# Shaping a minibinder against a spider phosphatase domain

The target is a tyrosine-protein phosphatase domain-containing protein from Entelegynae, possibly just one domain of it: MARKYEEWNYNMRREMQEIVPGLFLGPLACAGKSKLEMLIEVGITHMVCVRHEKEVSFIQPNFPEKFKYIVINLKDYDSSMIPIFSKVKVFVDNGLKEGGKVLVYGNTGTCVSASLVIAYVMETNHMSYTDAYALVSKKRQCIGPTEACLQQLMEYEPIYKAVRTHLNGHTSELTGRQKRQFDEVEEISLNSKMDIC

The starting design is a minibinder of 87 residues: GKGPYLKQLDSLRKKTIAGIKDLEAKGNLTAEQIKQLKQMRLLIKMIGDLVKNIDKKSIKQVQRETMELQDWVDNVHEDVEVEDRKQ

Here is the predicted structure of the unmutated complex.
């Protein structure tokens, strides 16, 4: 039963997979113009779009009037993903709280986009990096974050645990985030070098 | 070796050139179709750059970049078909 739904084949790399309830990970192919009907039918409401500077011509928010976007613009090299892990966590949490579903995607959906989802699972499910990676990899078996991404994921674990210890009992999100207009696209650009897939 | 990837890249280039010719043969292109032409011309350049530099890259790098180009070519052609059906 469960094993049948977990069998992986090569063509599934072009599809999105639900990693945890309401959170999907996939490639550009699942977010293209031909996919609007499918995205609406699945119930996607929020999109995390990961693209490199050289990919901007091919990877754009295709449906800004239908979905709320956050766009992560990466340079050829970035030295830290830590700041974007927390911003993406807030964006995903807000989408799920609104009763929506979130798709995280990049060109192939295997490296930086996968790292963002791994970081989300680590923080929300209180998992070690190793356990979160295994969970995501089981659902989307083509992921392969670079060694640089993996090092930053391991570094992130103590960081968010330290923040949560200081905020114990005060888990409300900042009210300013709840007032963002739905029809706007937010962009985040990293100015540091990192190893990008 | 790298022979299969060179054959795949040649096929992608031919498919993309055919798509450009099909769009150019239409008169009165929409703004989206003009954008799609620019994307396809960029893909031709990127395929050529990979072929030119293929000996300087590892087999794993060539495999990854070829797969990415395959996906981009497929995605653009799917978008072209969607735009065609609107007309």
């Amino acid at each position: 039963m469960a094993r049948k739904y977990e069998e992986w084949n090569y063509n599934m790399r072009r599809e999105m997979q639900e990693i945890v309830p309401g959170l999907f990970l996939g490639p550009l192919a699942c977010a293209g113009k031909s996919k609007l009907e499918m995205l609406i039918e699945v119930g996607i409401t929020h999109m995390v779009c990961v693209r490199h500077e050289k990919e901007v011509s091919f990877i754009q928010p295709n449906f800004p009037e239908k979905f709320k976007y956050i766009v992560i613009n990466l340079k050829d090299y970035d030295s830290s993903m830590i700041p974007i892990f927390s911003k993406v966590k807030v964006f995903v949490d807000n989408g799920l709280k609104e009763g929506g579903k979130v798709l995280v995607y990049g060109n192939t959906g295997t490296c930086v986009s996968a790292s963002l989802v791994i970081a989300y699972v680590m923080e929300t499910n209180h998992m070690s990096y190793t356990d979160a990676y295994a969970l995501v990899s089981k659902k989307r078996q083509c992921i392969g974050p670079t060694e640089a991404c993996l090092q930053q994921l391991m570094e992130y674990e103590p960081i968010y645990k330290a923040v949560r210890t200081h905020l114990n009992g005060h888990t409300s999100e900042l009210t300013g985030r709840q007032k963002r207009q739905f029809d706007e696209v937010e962009e985040i650009s990293l100015n540091s070098k990192m190893d990008i897939c | 070796g790298k022979g299969p990837y060179l054959k795949q890249l040649d096929s992608l280039r031919k498919k993309t050139i055919a798509g450009i010719k099909d769009l150019e043969a239409k008169g009165n292109l929409t703004a989206e179709q003009i954008k799609q032409l620019k994307q396809m011309r960029l893909l031709i350049k990127m395929i050529g750059d990979l072929v030119k530099n293929i000996d300087k890259k590892s087999i794993k790098q060539v495999q990854r970049e070829t797969m990415e180009l395959q996906d981009w070519v497929d995605n653009v052609h799917e978008d072209v078909e969607v735009e065609d059906r609107k007309q």

The site on the target offers several kinds of chemistry. F58 presents an aromatic ring on a helix, next to S57. R13 and R14 supply positive charge from another helix, while loops contribute the charged K33 and the polar S34, N107 and T108.

The binder meets this surface with its second and third helices. From helix 2, Q39, L42, L43 and M46 gather around the target's F58, and E32 pairs with the target's K33. From helix 3, W72 also reaches F58, while D71, N75 and E78 face the target's arginines.

All structures and binding effects described here are predicted by computation rather than measured in a laboratory. Each round makes a change to the best design so far and is judged against it.

## Around the edge of the interface

Is the variant with R to K at binder position 85 a stronger binder? No, it is predicted to bind about as well. This position lies near the end of helix 3, where neither arginine nor lysine keeps up a contact with the target. The swap also preserves the positive charge, so the target probably sees little difference. R85 stays.

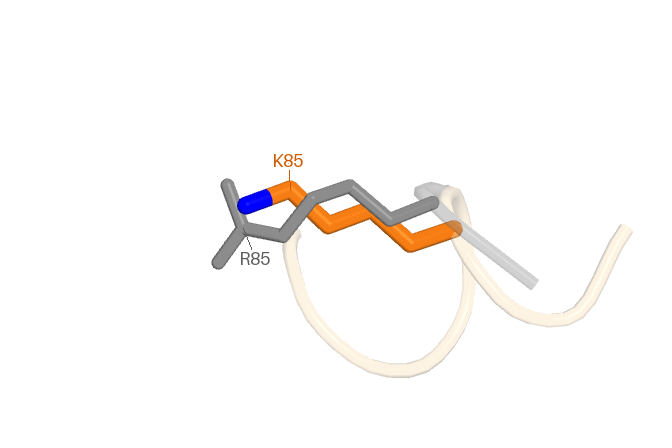
R to K at binder position 85, with the old side chain in gray and the new one in orange; target residues, blue in these close-ups, are too distant to appear here. Throughout, dashed lines are the polar contacts of just the one model drawn; the text follows the consensus of the predictions, so the two can differ.

How does T to A at position 16 look for binding? Unremarkable, with predicted binding essentially unchanged. The residue belongs to the binder's helix 1 and has no lasting contact with the target before or after. Alanine generally suits a helix better than threonine does, but that brings no visible benefit here, and T16 is kept.

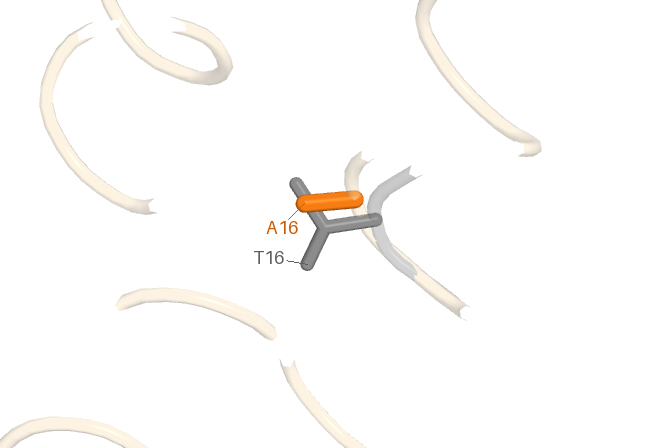
T to A at binder position 16, with no target residue near enough to be drawn.

## The two helices that flank F58

Does the variant with Q to R at position 39 bind the target less well than the best design so far? Yes, less well, according to the prediction. On helix 2, the binder's Q39 forms a hydrogen bond to the backbone of the target's S57 and rests against F58. Arginine only grazes these residues. Although it can donate hydrogen bonds too, it is longer and charged, and its tip probably cannot settle where the glutamine amide does. The design keeps Q39.

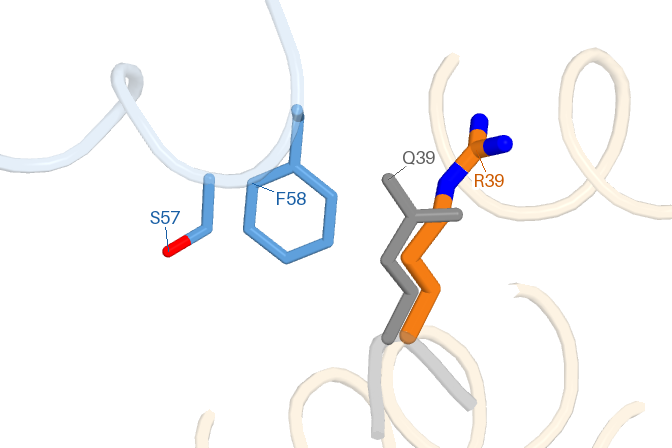
Q to R at binder position 39, beside the target's S57 and F58.

Is binding diminished by H to F at position 77? No, the computed binding is enhanced, and F77 is carried forward. Neither side chain at this helix 3 position holds a contact with the target, and the differences appear elsewhere. The binder's V76 now leans on the target's F58 and its V82 on the target's K33, while its K35 gives up a hydrogen bond to the target's Q60.

One possible reading is that the more hydrophobic phenylalanine alters how the binder's helices sit together, presenting its neighbors more favorably. A residue can matter without touching the target.

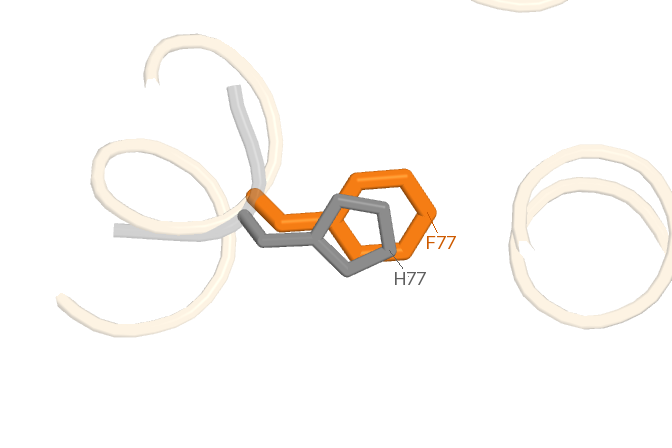
H to F at binder position 77, with no target residue within drawing range.

True or false: would Q to M at position 39 outperform the best design so far? False, it is expected to underperform by a wide margin. Methionine still lies against the target's F58, but it cannot donate the hydrogen bond to the S57 backbone. The binder's V76 also loses touch with F58. Since arginine and methionine both forfeit the backbone bond and both do worse, glutamine's value seems to lie in combining packing with a well-placed polar group. Q39 remains.

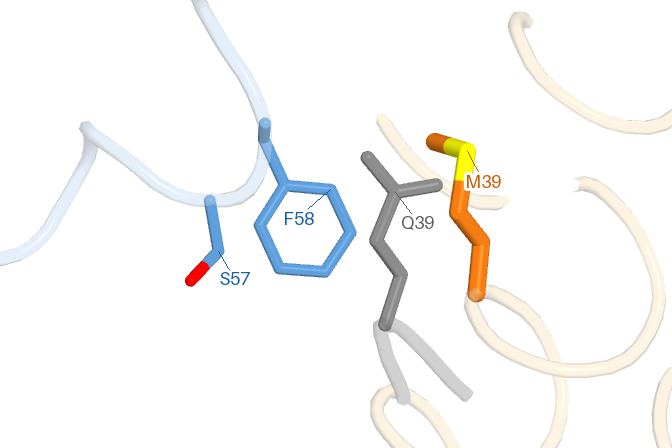
Q to M at binder position 39, shown with S57 and F58 of the target.

Can you determine whether binding rises after L to N at position 42? It does not: predicted binding falls. The binder's L42, on helix 2, is part of the hydrophobic cover over the target's F58. Asparagine still touches the ring and even adds a hydrogen bond to the target's S57, though the binder's V82 comes away from the target's K33.

An amide must shed water to enter an interface, and the new bond probably does not repay that cost or replace leucine's nonpolar surface. L42 is retained.

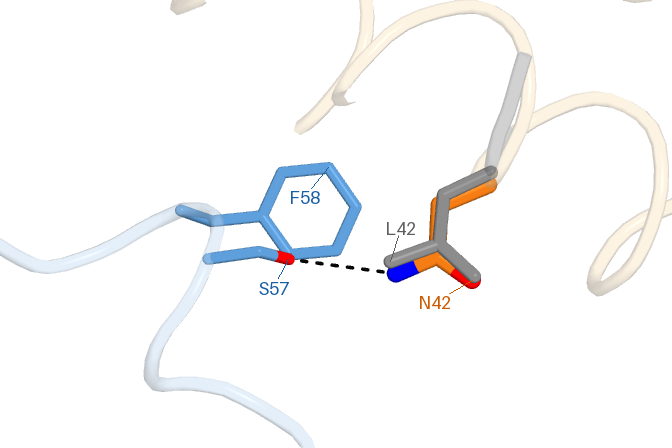
L to N at binder position 42, next to the target's S57 and F58.

## Helix 3 along N107 and the arginines

Is the variant with E to A at position 68 a stronger binder? No, it is modelled as a weaker one. The binder's E68 sits close to the target's E55, which is also negative, but it makes a hydrogen bond to the target's N107. Alanine removes the repulsion and the bond alike, and the binder shifts on the site. Its M67 leaves the target's Y10, its V76 leaves F58, and its D79 loses a hydrogen bond to the backbone of K33.

The link to N107 may help hold helix 3 in register, which would outweigh an awkward neighboring charge. E68 stays in place.

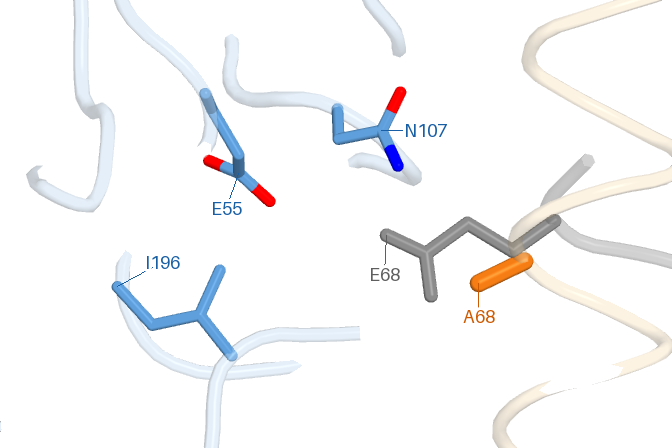
E to A at binder position 68, with the target's E55, N107 and I196.

How does N to Y at position 75 look for binding? Neutral, with computed binding about the same. The binder's N75 forms a hydrogen bond with the target's R14 and touches A29. Tyrosine instead lies against the target's L28 and G32 and finds a hydrogen bond to N62. The new contacts appear to compensate for the old without exceeding them, so the design continues with N75.

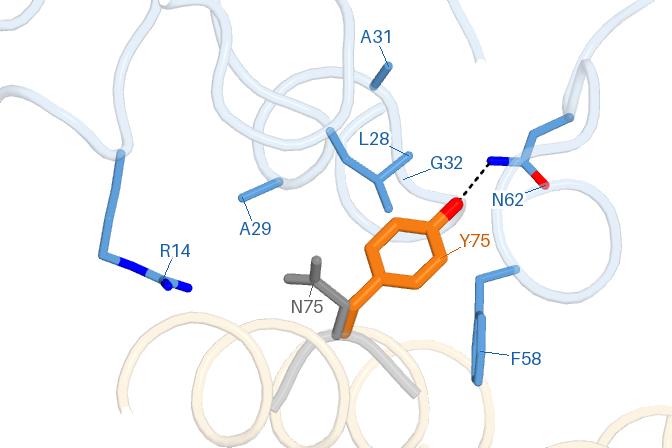
N to Y at binder position 75, among target residues including R14, L28, A29, G32 and N62.

Does the variant with E to D at position 78 bind less well than the best design so far? No, it is predicted to bind better, and D78 is adopted. The binder's E78 makes a salt bridge with the target's R14, whereas the shorter aspartate shows no persistent contact in this round. The contacts therefore do not explain the gain, although the change does keep a negative charge near a positive part of the target.

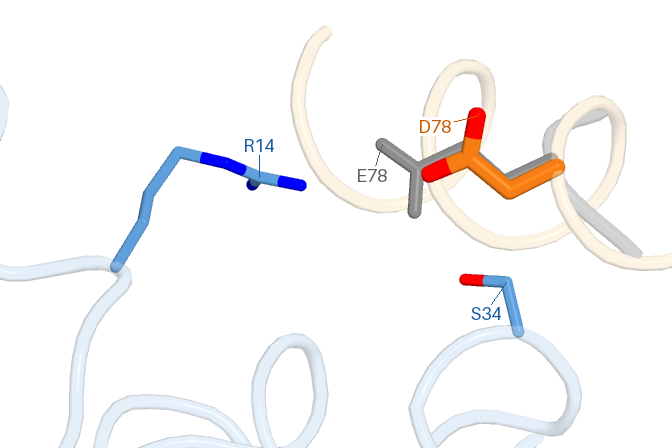
E to D at binder position 78, with the target's R14 and S34.

Is binding diminished by W to D at position 72? Yes, predicted binding is greatly diminished. The binder's W72 spreads across the target's E55, F58 and N107 and forms a hydrogen bond to N107. With aspartate, the binder can no longer be placed reliably on the target, so there are no new contacts to inspect. A small charged group probably serves poorly here because it removes hydrophobic surface from F58 and brings negative charge toward E55. The change is dropped.

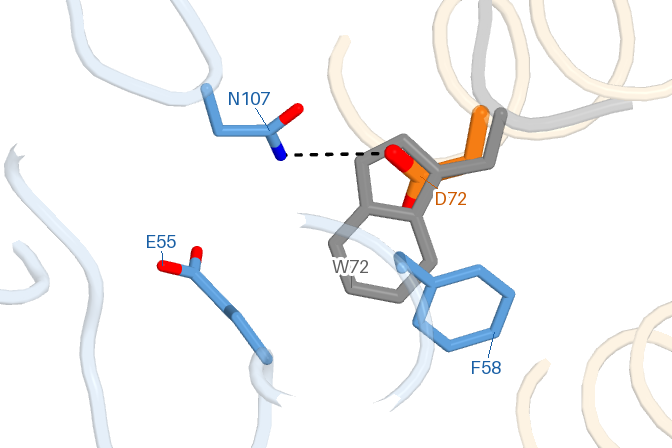
W to D at binder position 72, with E55, F58 and N107 of the target.

True or false: would D to A at position 71 outperform the best design so far? False, it is predicted to underperform. The binder's D71 forms salt bridges with the target's R13 and R14, while alanine merely touches N107. The binder moves, and its E68 and W72 pick up hydrogen bonds to the target's N107 and E55, respectively. Its N75 trades R14 and A29 for L28, and its M67 slips off Y10.

These replacements apparently cannot make up for an acid paired with the arginines, and D71 is kept.

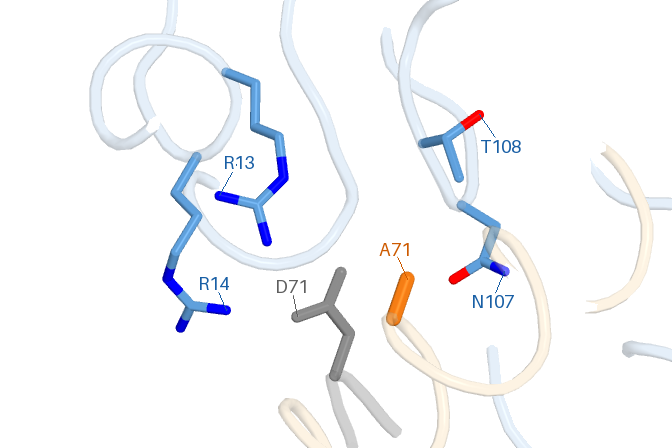
D to A at binder position 71, near the target's R13, R14, N107 and T108.

Does binding rise after N to W at position 75? No, the modelled binding falls steeply. Tryptophan presses against the target's L28, A29 and N107 but lacks asparagine's hydrogen bond to R14, which now forms a salt bridge with the binder's D74. The missing bond is unlikely to be the whole cause, because tyrosine loses it too and comes out even. Perhaps the bulkier ring fits less comfortably, or lacks the compensation tyrosine finds at the target's N62. N75 stays.

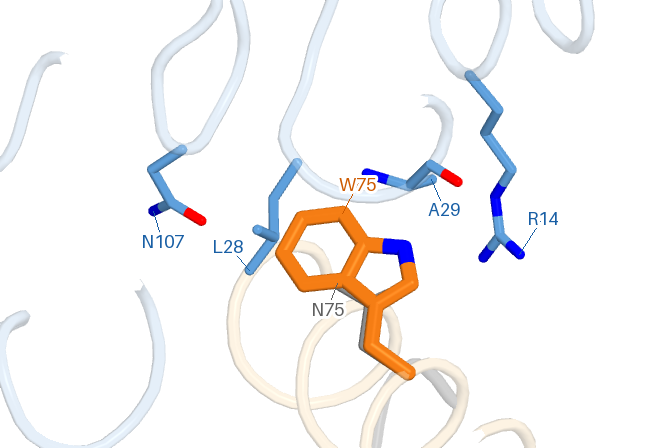
N to W at binder position 75, with the target's R14, L28, A29 and N107.

## Helix 2 against F58 and K33

Is the variant with L to F at position 43 a stronger binder? No, it is expected to be a far weaker one. The binder's L43 nestles against the target's F58, and with phenylalanine there the complex has no dependable predicted arrangement. Aromatic rings can pair well, but they need room and a suitable angle. The likeliest inference is that this larger, stiffer side chain crowds the cluster around F58. The design holds on to L43.

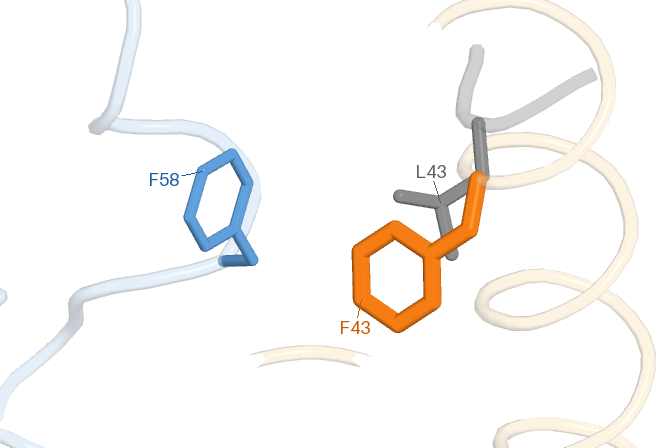
L to F at binder position 43, beside the target's F58.

How does E to H at position 32 look for binding? Very poor, as predicted binding deteriorates sharply. The binder's E32 lies along the target's K33 and makes a salt bridge with it. Histidine, usually uncharged, offers only a hydrogen bond. The binder's K35 no longer sits close to K33, but relief from that like charge does not rescue the variant. This suggests that the target's lysine is best met by a full negative charge, and E32 is retained.

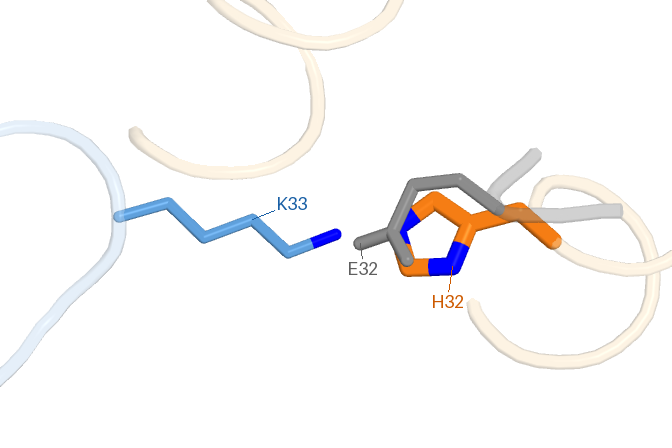
E to H at binder position 32, with the target's K33.

## Helix 3 from Y10 to F58

Does the variant with M to Y at position 67 bind less well than the best design so far? No, about as well in the prediction. The binder's M67 rests on the target's Y10, while tyrosine only brushes it. Loosening this contact has little apparent cost, so it may contribute little to the interface. With nothing gained, M67 remains.

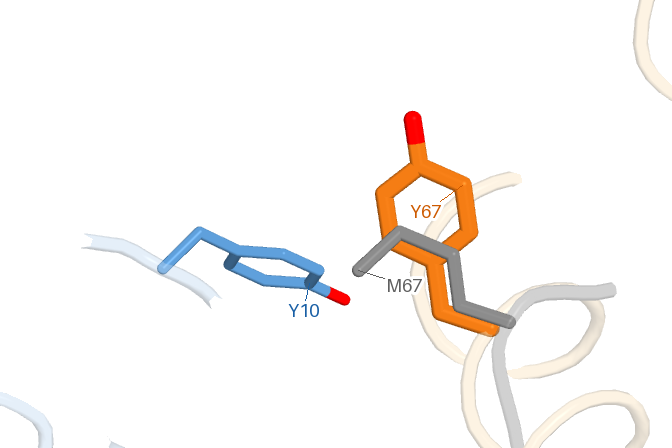
M to Y at binder position 67, next to the target's Y10.

Is binding diminished by W to L at position 72? No, the computed binding is greatly enhanced, and L72 is carried forward. Leucine keeps the packing against the target's F58 and N107, while giving up tryptophan's contact with E55 and its hydrogen bond to N107. Nearby, the binder's E68 gains a backbone hydrogen bond to N107, its D71 meets the target's T108, and its N75 moves from A29 to L28. Farther off, the binder's E32 and V82 stop packing against K33.

A smaller hydrophobic side chain may let helix 3 settle more snugly against the loop bearing N107. Aspartate is also small and does far worse, so the benefit seems to require staying nonpolar while shedding bulk.

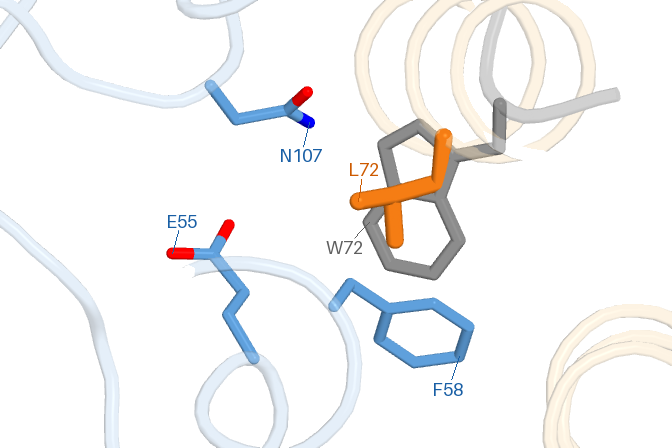
W to L at binder position 72, with the target's E55, F58 and N107.

## The interface as a whole

The best design overall combines H to F at position 77, E to D at position 78 and W to L at position 72, and it is predicted to bind far better than the start.

Its sequence is: GKGPYLKQLDSLRKKTIAGIKDLEAKGNLTAEQIKQLKQMRLLIKMIGDLVKNIDKKSIKQVQRETMELQDLVDNVFDDVEVEDRKQ

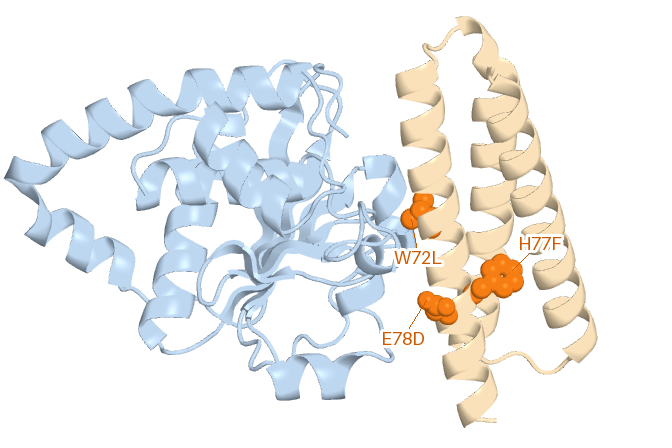
The whole final complex, with the target in pale blue, the binder in pale orange and the side chains that differ from the start as orange spheres.

The predictions favor a close-fitting, nonaromatic cover over the target's F58, supplied in this confidently modelled interface by the binder's L42, L43, M46, L72 and V76. Leucine is the best of the residues tried at positions 42, 43 and 72. At the rim they favor glutamine at position 39, which touches the ring while bonding to the backbone of the target's S57.

Around that center they favor acids on the binder: E32 for the target's K33, D71 for R13 and R14, and E68 beside N107. Aspartate is preferred at position 78, and in the final complex it does form a salt bridge with R14. Position 75 accepts asparagine or tyrosine, and phenylalanine at position 77 appears to help indirectly.

The predictions argue against polar or charged replacements in the hydrophobic cover, phenylalanine at position 43, tryptophan at 72 or 75, and giving up Q39 or the acids at 32, 68 and 71. For this target they favor moderately sized hydrophobic side chains around F58, bordered by well-placed hydrogen bonds and negative charges.